# Fitting a minibinder to an ankyrin repeat surface

## The target surface

The surface we are looking at belongs to an ankyrin repeat domain-containing protein from Enterobacterales. Picture several helices presenting leucine, methionine and tyrosine side chains, with lysines and acidic residues scattered over those helices and the adjoining loops. A minibinder of 94 residues covered this surface, mainly with its second and third helices. All the structures and binding outcomes here were computed, not measured.

Here is the target sequence: MKTLTDILKTKNTIEIEKFINENHVLEEDFYIDEVANIFHVVLLTKQYKSYEVARMLTKYFDINKQDKAGKTVLFYAVLMGNTEAVKFFISAGGDVSIKDNQGRKAADQITLLDLQNASSMSRVLLSAEK

And here is the starting binder: SRKEVIKRMRKEIREIIEDLEEAIKNGKIEVEILNIAFKKLSAVYEYLDENLVHEYDRLIDRAMYKLMVVISQGTASEKDFREIISLLREILAN

In silico complex, binder last:
Amino acid sequence: MKTLTDILKTKNTIEIEKFINENHVLEEDFYIDEVANIFHVVLLTKQYKSYEVARMLTKYFDINKQDKAGKTVLFYAVLMGNTEAVKFFISAGGDVSIKDNQGRKAADQITLLDLQNASSMSRVLLSAEK
Amino acid sequence: SRKEVIKRMRKEIREIIEDLEEAIKNGKIEVEILNIAFKKLSAVYEYLDENLVHEYDRLIDRAMYKLMVVISQGTASEKDFREIISLLREILAN
């Protein structure tokens, strides 16, 4: 049985969109502890590298949806130190100003221990605020 | 071979579990240990993808998401470690 994760890996926007519409795929279909969404799957499966797929998904799903902790996919992309994913999610409408349940923004997750490119990440996030 | 790819995956995941269990045993419940586990699991995921092994993707997604949530909180509990170990053991069970 094909899942949305399986279809996402085809990187075929026509087939993915058809699957979403035919199966009435909802954000709840990706519940991990009640709060994951499609864009967390996009991040984990590296489908953000297929710009067309991820951009098409914004027609159906909210890229700024907050999980149970108040965090968006952008927050986790920054935590992972994945500047490429951060750039992509910003270009797709990701809002860098959204605060989690602790009042922290995605930029507040930059750490020196995990980010070889911390200055590049900071520059990308600062530019998006403008 | 596919069989050898899965065998290596299982070895790597068992090592992650052992690291987390040792941390619990030694009372070193630290986010830094989870960062290491996340990087190791991410490397396993990439290795599987490179070798076209996808049947573990949903289970790995669950474990990696839980790791990200706990790491993002900046603190971790023994309960968090045990939940992550449980998710990793689920991968080994399949």

At the outset, binder helix 3 laid D61, M64 and M68 against target L44, while binder Y65, M68 and V69 gathered around target Y76. From helix 2, binder F38 reached target M80. Salt bridges joined binder E46 to target K46 and binder D57 to target K9. In each round, a script made changes to the running best binder, and the variant was compared with it.

## The rim, at target L79 and K9

Round 1 made the changes V31->L and I71->M, which probably improved binding, according to the prediction. Binder position 31, in helix 2, had no lasting contact with the target as either valine or leucine. In helix 3, I71 had rested on target L79, whereas the longer, more flexible methionine only grazed target L79 and L112. The contacts did not explain the gain, and neither change can take the credit alone. Both went into the running best.

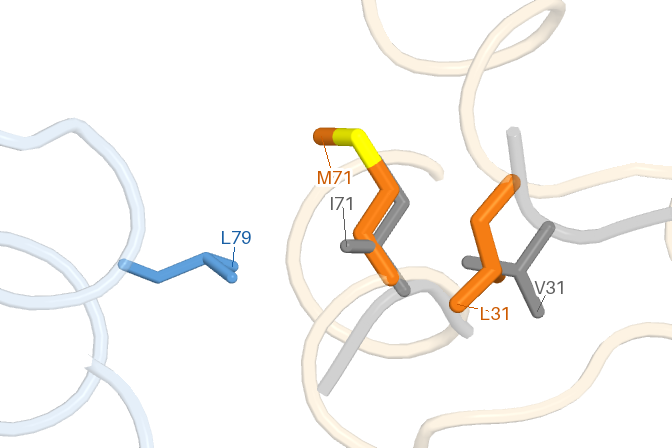
Binder changes I71->M and V31->L, with old side chains in gray, new ones in orange and target L79 in blue. Each close-up shows one of several predicted models, with close polar atoms joined by dashes; only those that persist from model to model count as bonds in the text.

Round 2 brought H54->E and G74->I: a worse binder, as modelled, so neither was kept. Both positions lay in binder loops. The histidine had leaned on target K9 and hydrogen-bonded to it, but glutamate hardly reached that lysine despite its opposite charge. The salt bridge from binder D49 to target K9 went too. At position 74, isoleucine met target R104 where glycine had skimmed target L112. Perhaps the losses around the lysine outweighed that new packing.

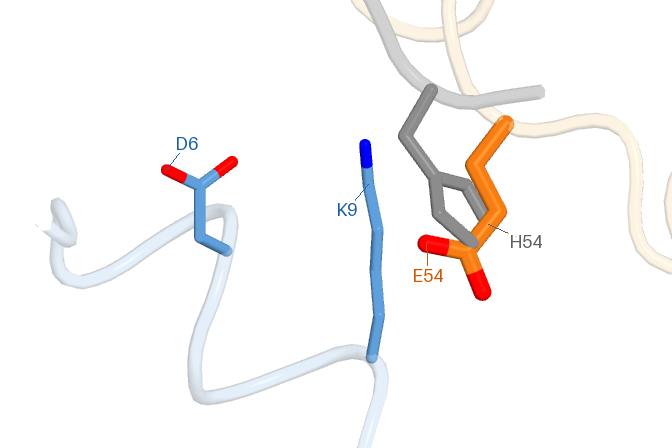
Binder change H54->E, with target D6 and K9.

In round 3, the variant with E46->K and D57->L, modelled in complex with the target, was seemingly a weaker binder. In helix 2, binder position 46 lost its salt bridge to target K46. In helix 3, D57 had sat against target T5, close to the like-charged D6, and bridged to K9; leucine merely brushed K9. Removing acidic partners from both target lysines at once was a plausible cause. The running best stood.

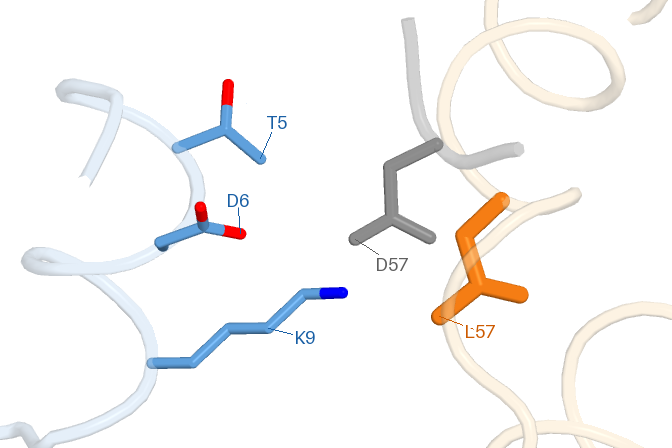
Binder change D57->L, with target T5, D6 and K9.

## Around target L44 and T45

Following D61->I in round 4, predicted binding to the target was enhanced. This helix 3 aspartate had lain against target I32 and L44. Isoleucine lay against target I32 and T45, and the neighbouring binder R62 picked up target D33. A carboxylate gives up favorable contact with water when it sits among nonpolar groups, so we can reasonably infer that removing it helped. Here the change stood alone and earned the credit, and it was carried forward.

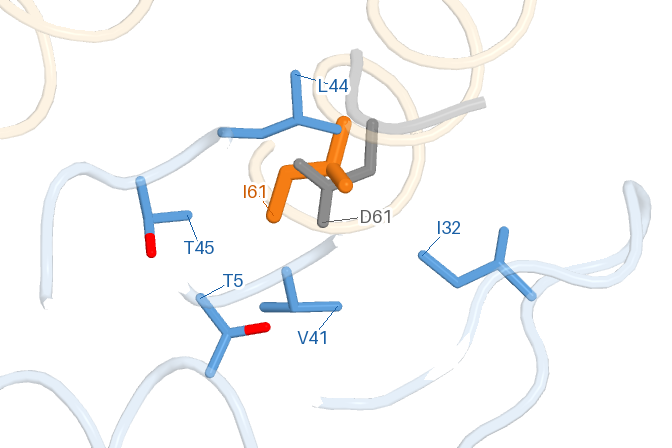
Binder change D61->I, with target I32, L44 and T45 among the surrounding residues.

Round 5, with E46->Q and M68->Y, was computed to be binding-neutral. Glutamine gave up the salt bridge to target K46. In helix 3, M68 had spanned target L44, Y76 and M80, while tyrosine covered target L43, L44 and Y76 and hydrogen-bonded to H40. Binder Y65, meanwhile, came away from target Y76. Gains and losses may have cancelled, and the pair was left behind.

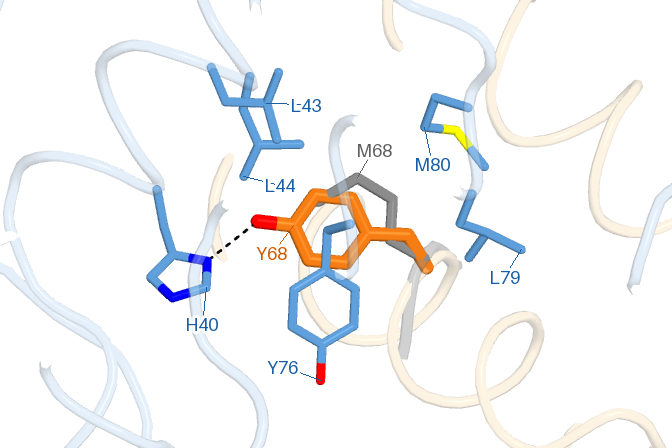
Binder change M68->Y, with target H40, L43, L44, Y76 and M80.

Round 6 tried Y45->W, which probably made no difference to modelled binding and was not retained. The helix 2 tyrosine had rested on target T45 and hydrogen-bonded to target K9. Tryptophan lost that bond, stayed on target T45 and added T5. Apparently another large aromatic ring could serve here without the hydroxyl.

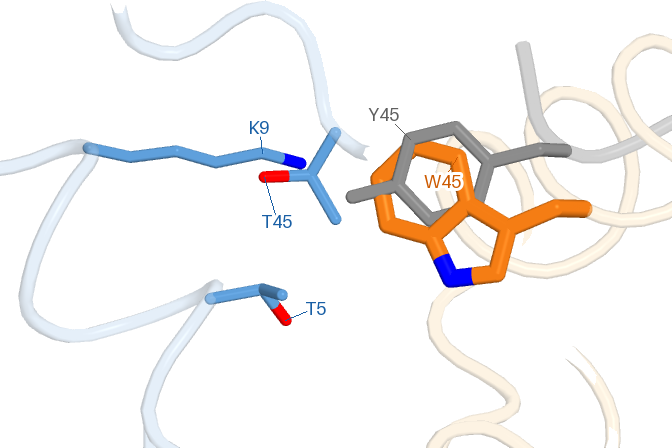
Binder change Y45->W, with target T5, K9 and T45.

## Target Y76 and its neighbours

Round 7 paired H54->W with S72->Y: a worse binder, by prediction. Tryptophan lay against target D6 and K9 but lacked the histidine's hydrogen bond. Near the end of helix 3, S72 had touched target K71 and Y76, and tyrosine spread over target Y76, L79 and M80. Notice that binder Y65 lost both its contact with target Y76 and its hydrogen bond to target D67. The added bulk may have displaced it. Both changes were dropped.

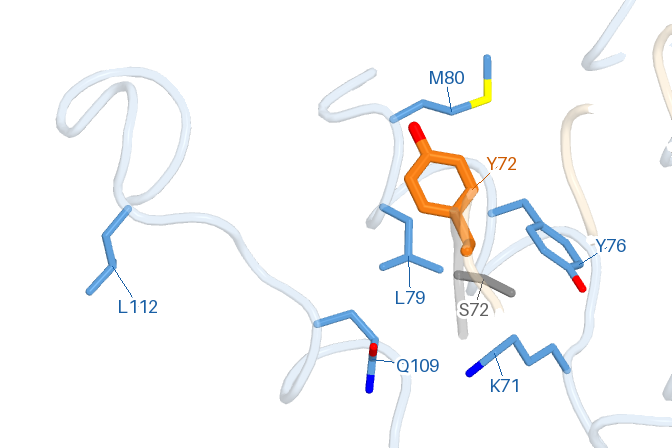
Binder change S72->Y, with target K71, Y76, L79 and M80.

The round 8 variant, carrying Y45->K and Y65->L, appeared to bind more weakly in the modelled complex and was set aside. Lysine put a positive charge beside target K9, where there had been a hydrogen bond. Binder Y65 had fitted against target V35, A36, H40 and Y76 while bonding to D67. Leucine, shorter and without a hydroxyl, settled against target I32, A36 and L44. Charge repulsion, the loss of either ring or some combination could account for the result.

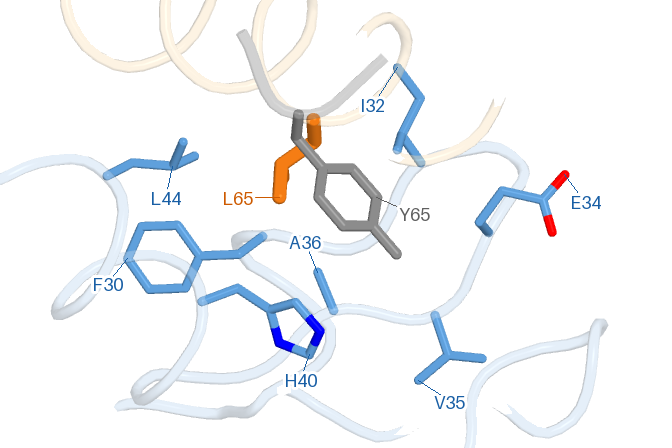
Binder change Y65->L, with target I32, V35, A36, H40 and L44.

After R58->E and M68->I in round 9, computed binding was essentially unaltered. Early in helix 3, arginine had only grazed target D33, and glutamate found target Y31. At binder position 68, the branched isoleucine kept target Y76 but let go of L44 and M80, while binder Y65 moved onto target L44. That rearrangement may have compensated. The running best stayed as it was.

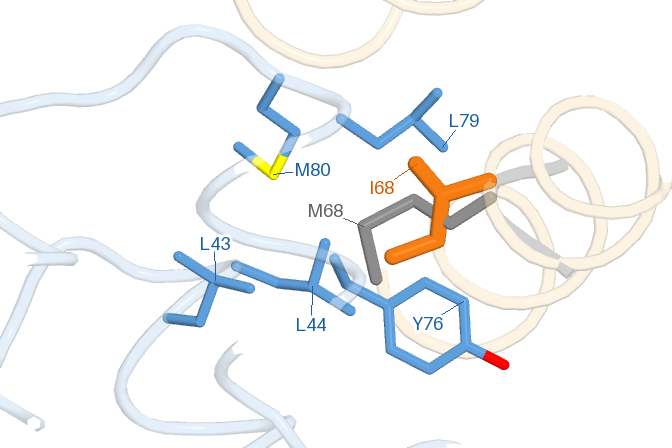
Binder change M68->I, with target L44, Y76 and M80.

In round 10, E46->D with M68->L was a predicted gain for binding. The shorter aspartate preserved the salt bridge to target K46, and binder S42 gained a hydrogen bond to the same lysine. Leucine gave up target L44 but held both Y76 and M80, where isoleucine had held only Y76. A better polar arrangement, a better nonpolar fit or both may have been responsible, since neither change was tested alone. Both joined the running best.

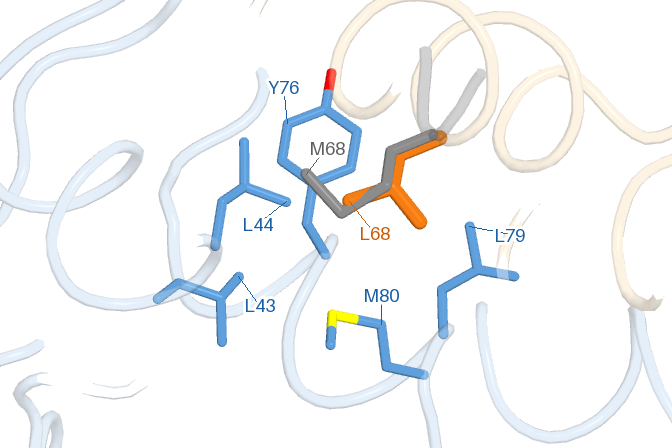
Binder change M68->L, with target L44, Y76 and M80.

## A binder loop and the first half of helix 3

Round 11 introduced I29->L, which probably had no effect on predicted binding. This binder loop position made no sustained contact with the target before or after, so the swap between similar side chains presumably went unfelt at the interface. It was not kept.

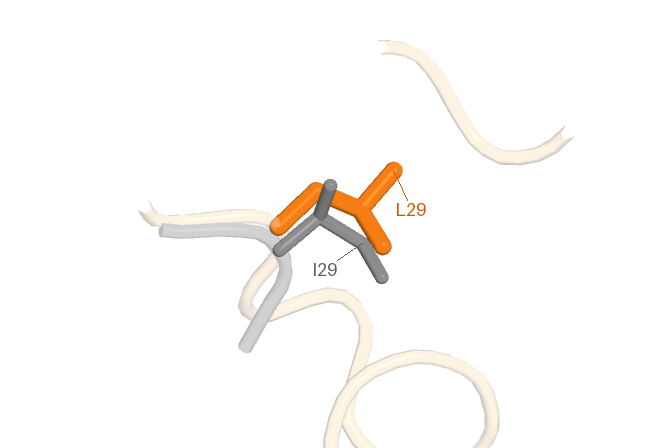
Binder change I29->L, with no target residue near enough to draw.

Round 12 tested R58->K: no real change in expected binding. In the running best, this helix 3 arginine had no stable partner on the target, and lysine, with the same charge, found none either. The arginine stayed.

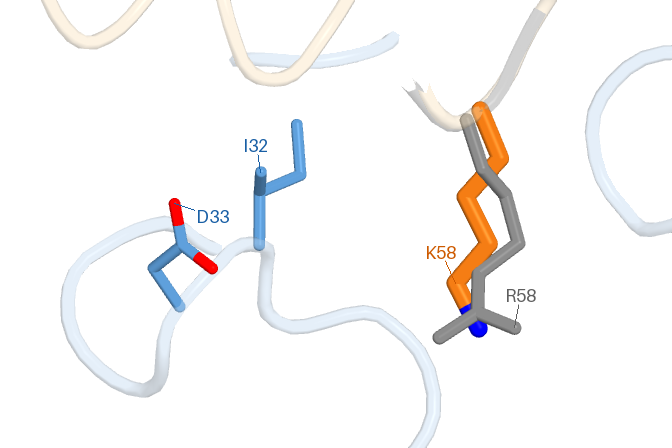
Binder change R58->K, with target I32 and D33.

Modelled with the target, the round 13 variant bearing I61->R and M64->E seemed no different as a binder and was not adopted. Arginine exchanged the isoleucine's contact with target T45 for V41 and a salt bridge to target D29. Glutamate lay on target L44, as methionine had. Elsewhere, binder R58 bridged to target E28, and binder H54 lost its hydrogen bond to target K9. So position 61 did not have to be nonpolar, which supports the idea that the earlier gain there came from removing aspartate.

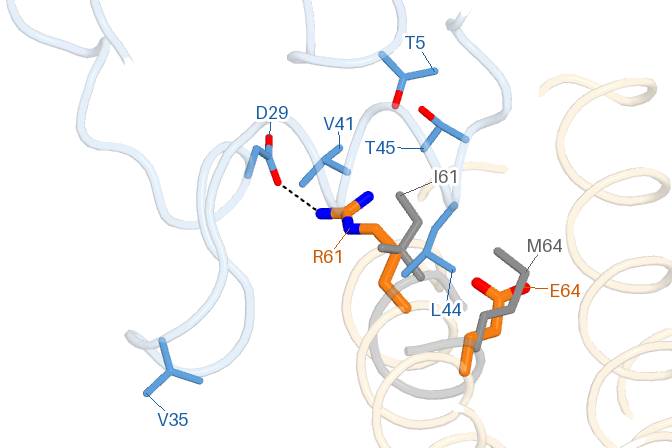
Binder changes I61->R and M64->E, with target D29, V41, L44 and T45.

## The patch from target K71 to M80

Following F38->L and S72->Y in round 14, predicted binding was sharply reduced, and the pair was discarded. From helix 2, F38 had reached target L44 and M80, and leucine held neither. Tyrosine at position 72 kept the serine's contacts with target K71 and Y76, added F75, L79 and Q109, and hydrogen-bonded to Q109. All that extra contact did not rescue the design. Losing the phenylalanine may have left a gap, but S72->Y had now appeared in two losing pairs, so it was also suspect.

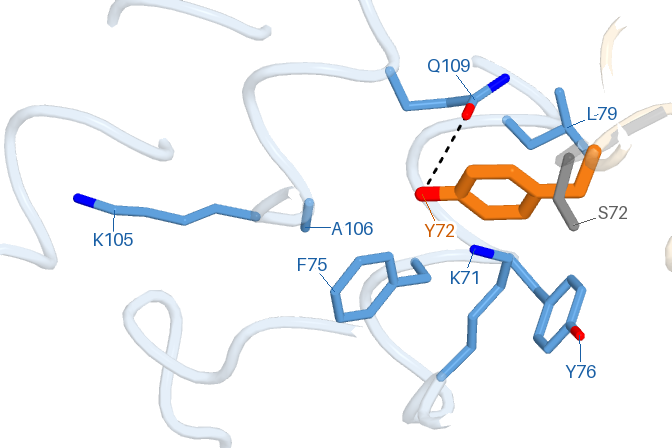
Binder change S72->Y, with target K71, F75, Y76, L79 and Q109.

Round 15, combining E32->Q and S72->G, was binding-neutral in the calculation. Binder position 32, in helix 2, skimmed target L113 either way. Glycine gave up the serine's packing against target K71 and Y76, leaving only glancing contact with K71, L79 and Q109. That suggested the serine side chain contributed little. Neither change went forward.

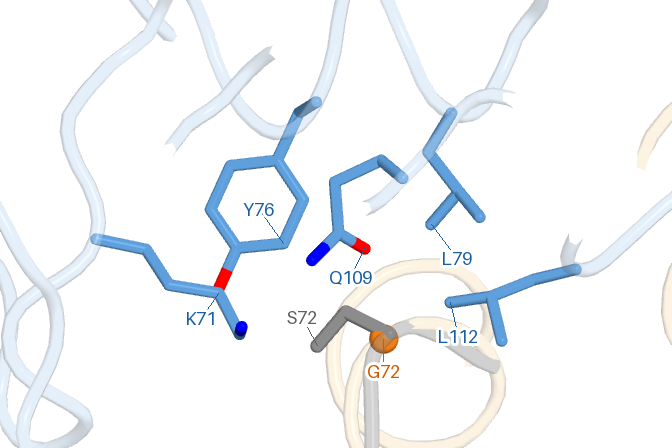
Binder change S72->G, with target K71, Y76, L79 and Q109.

Round 16 made Y45->G and L68->K, which probably impaired binding, and by a wide predicted margin. Glycine erased the tyrosine's contacts with target K9 and T45, and it also tends to destabilize helices. Lysine still lay against target Y76 and M80, but it brought a charge into a largely nonpolar patch, so the same neighbours need not have meant the same benefit. Either change could have been costly, and both were rejected.

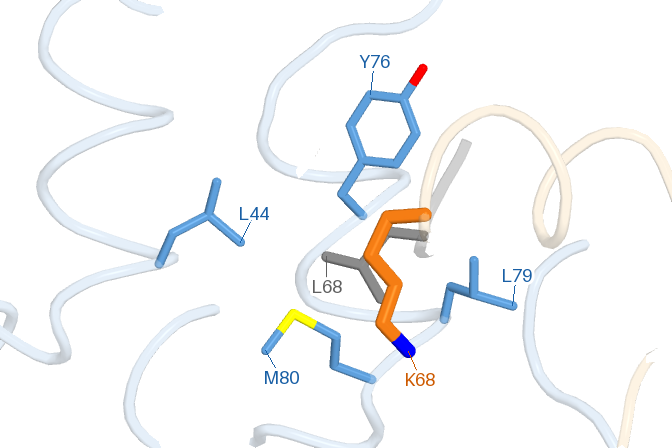
Binder change L68->K, with target L44, Y76, L79 and M80.

Round 17 brought F38->M and R62->E: no appreciable change in modelled binding. Methionine retained a light touch on target L44 and M80, less than phenylalanine but more than leucine had managed. In helix 3, glutamate settled on target I32, where arginine had just brushed target D33. Either the light touch sufficed or the glutamate made up the difference. The running best was unchanged.

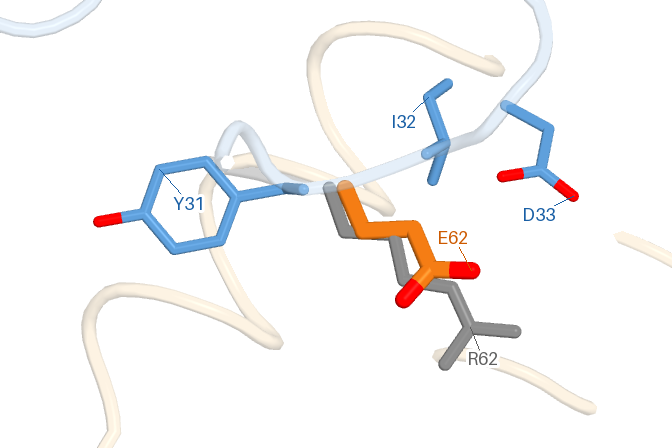
Binder change R62->E, with target Y31, I32 and D33.

## The basic residues, target K46, K71 and R104

In round 18, the variant with D46->Q and Q73->E seemed to bind about as well in the model and was not taken forward. Target K46 lost both its salt bridge and its hydrogen bond from binder S42. At the end of helix 3, however, the previously unengaged position 73 formed salt bridges with target K71 and R104 and a hydrogen bond with Q102. One polar network may simply have been traded for another.

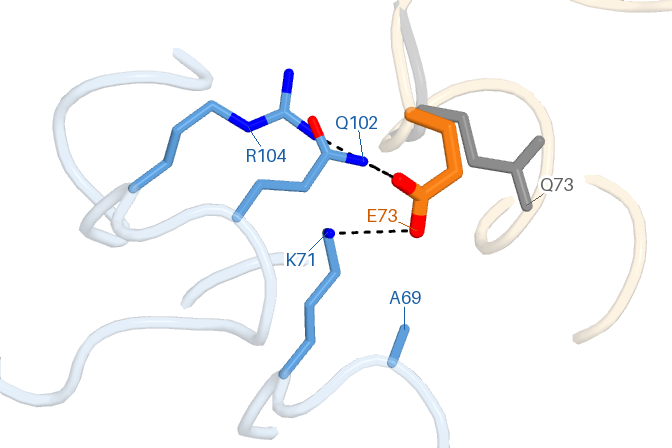
Binder change Q73->E, with target K71, Q102 and R104.

After S42->E and M64->L in round 19, expected binding was much the same, and neither change was kept. In helix 2, glutamate lost the serine's hydrogen bond to target K46 and only brushed K46 and M80, so a nearby opposite charge did not guarantee a salt bridge. Leucine took over the methionine's place on target L44.

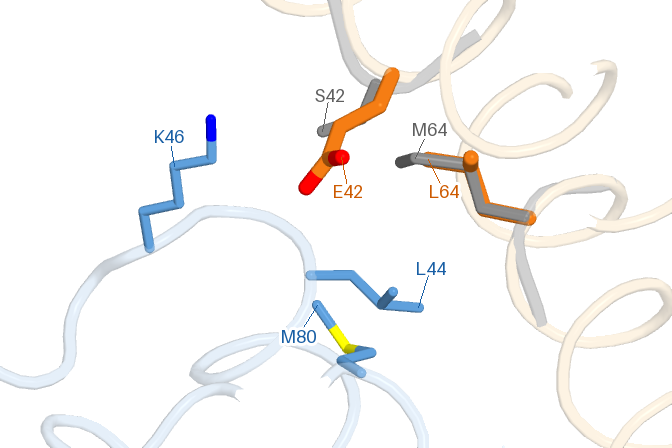
Binder changes S42->E and M64->L, with target L44, K46 and M80.

## The interface as a whole

The overall best was the design from round 10, carrying V31->L, E46->D, D61->I, M68->L and I71->M. It was predicted to bind far better than the start, and its interface was modelled with confidence.

Here is its sequence: SRKEVIKRMRKEIREIIEDLEEAIKNGKIELEILNIAFKKLSAVYDYLDENLVHEYDRLIIRAMYKLLVVMSQGTASEKDFREIISLLREILAN

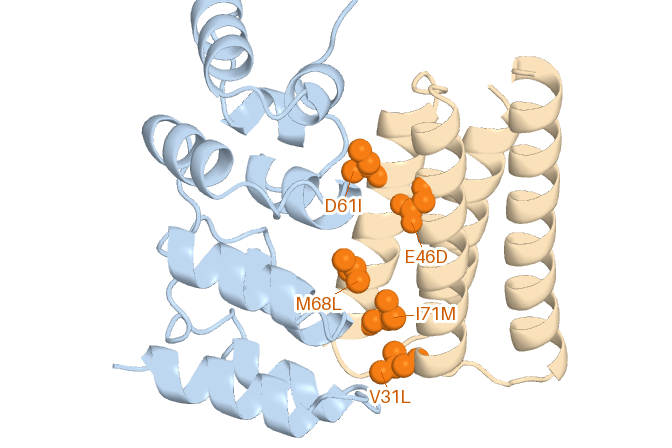
The whole final complex, with the target in pale blue, the binder in pale orange and the side chains that differ from the start as orange spheres.

So what did this target want? Most changes came in pairs, which makes the answer largely an inference. At the centre, the predictions favored uncharged side chains over target Y76 and M80. Binder Y65 supplied both a ring and a hydrogen bond to target D67, with L68 and V69 beside it and F38 spanning target L44 and M80. Tyrosine or isoleucine at position 68 and methionine at 38 were tolerated in their pairs. Position 61 did better with isoleucine than aspartate and also accepted arginine, while position 64 took methionine, leucine or glutamate.

At the rim, the predictions favored partners for the target's lysines. Binder Y45, D49, H54 and D57 surrounded target K9, and an aromatic ring at position 45 seemed to matter more than its hydrogen bond. Binder S42 and D46 held target K46, although variants with glutamine at position 46 managed without that salt bridge.

The things to avoid were those found in variants with weaker predicted binding: lysine at binder position 45, 46 or 68, glycine at 45, leucine at 38, 57 or 65, replacements for H54, and added bulk at 72 or 74. Overall, the predictions favored a binder with a snug, mostly nonpolar centre, small residues where helix 3 ended, and acidic or hydrogen-bonding side chains facing the lysines at the edge.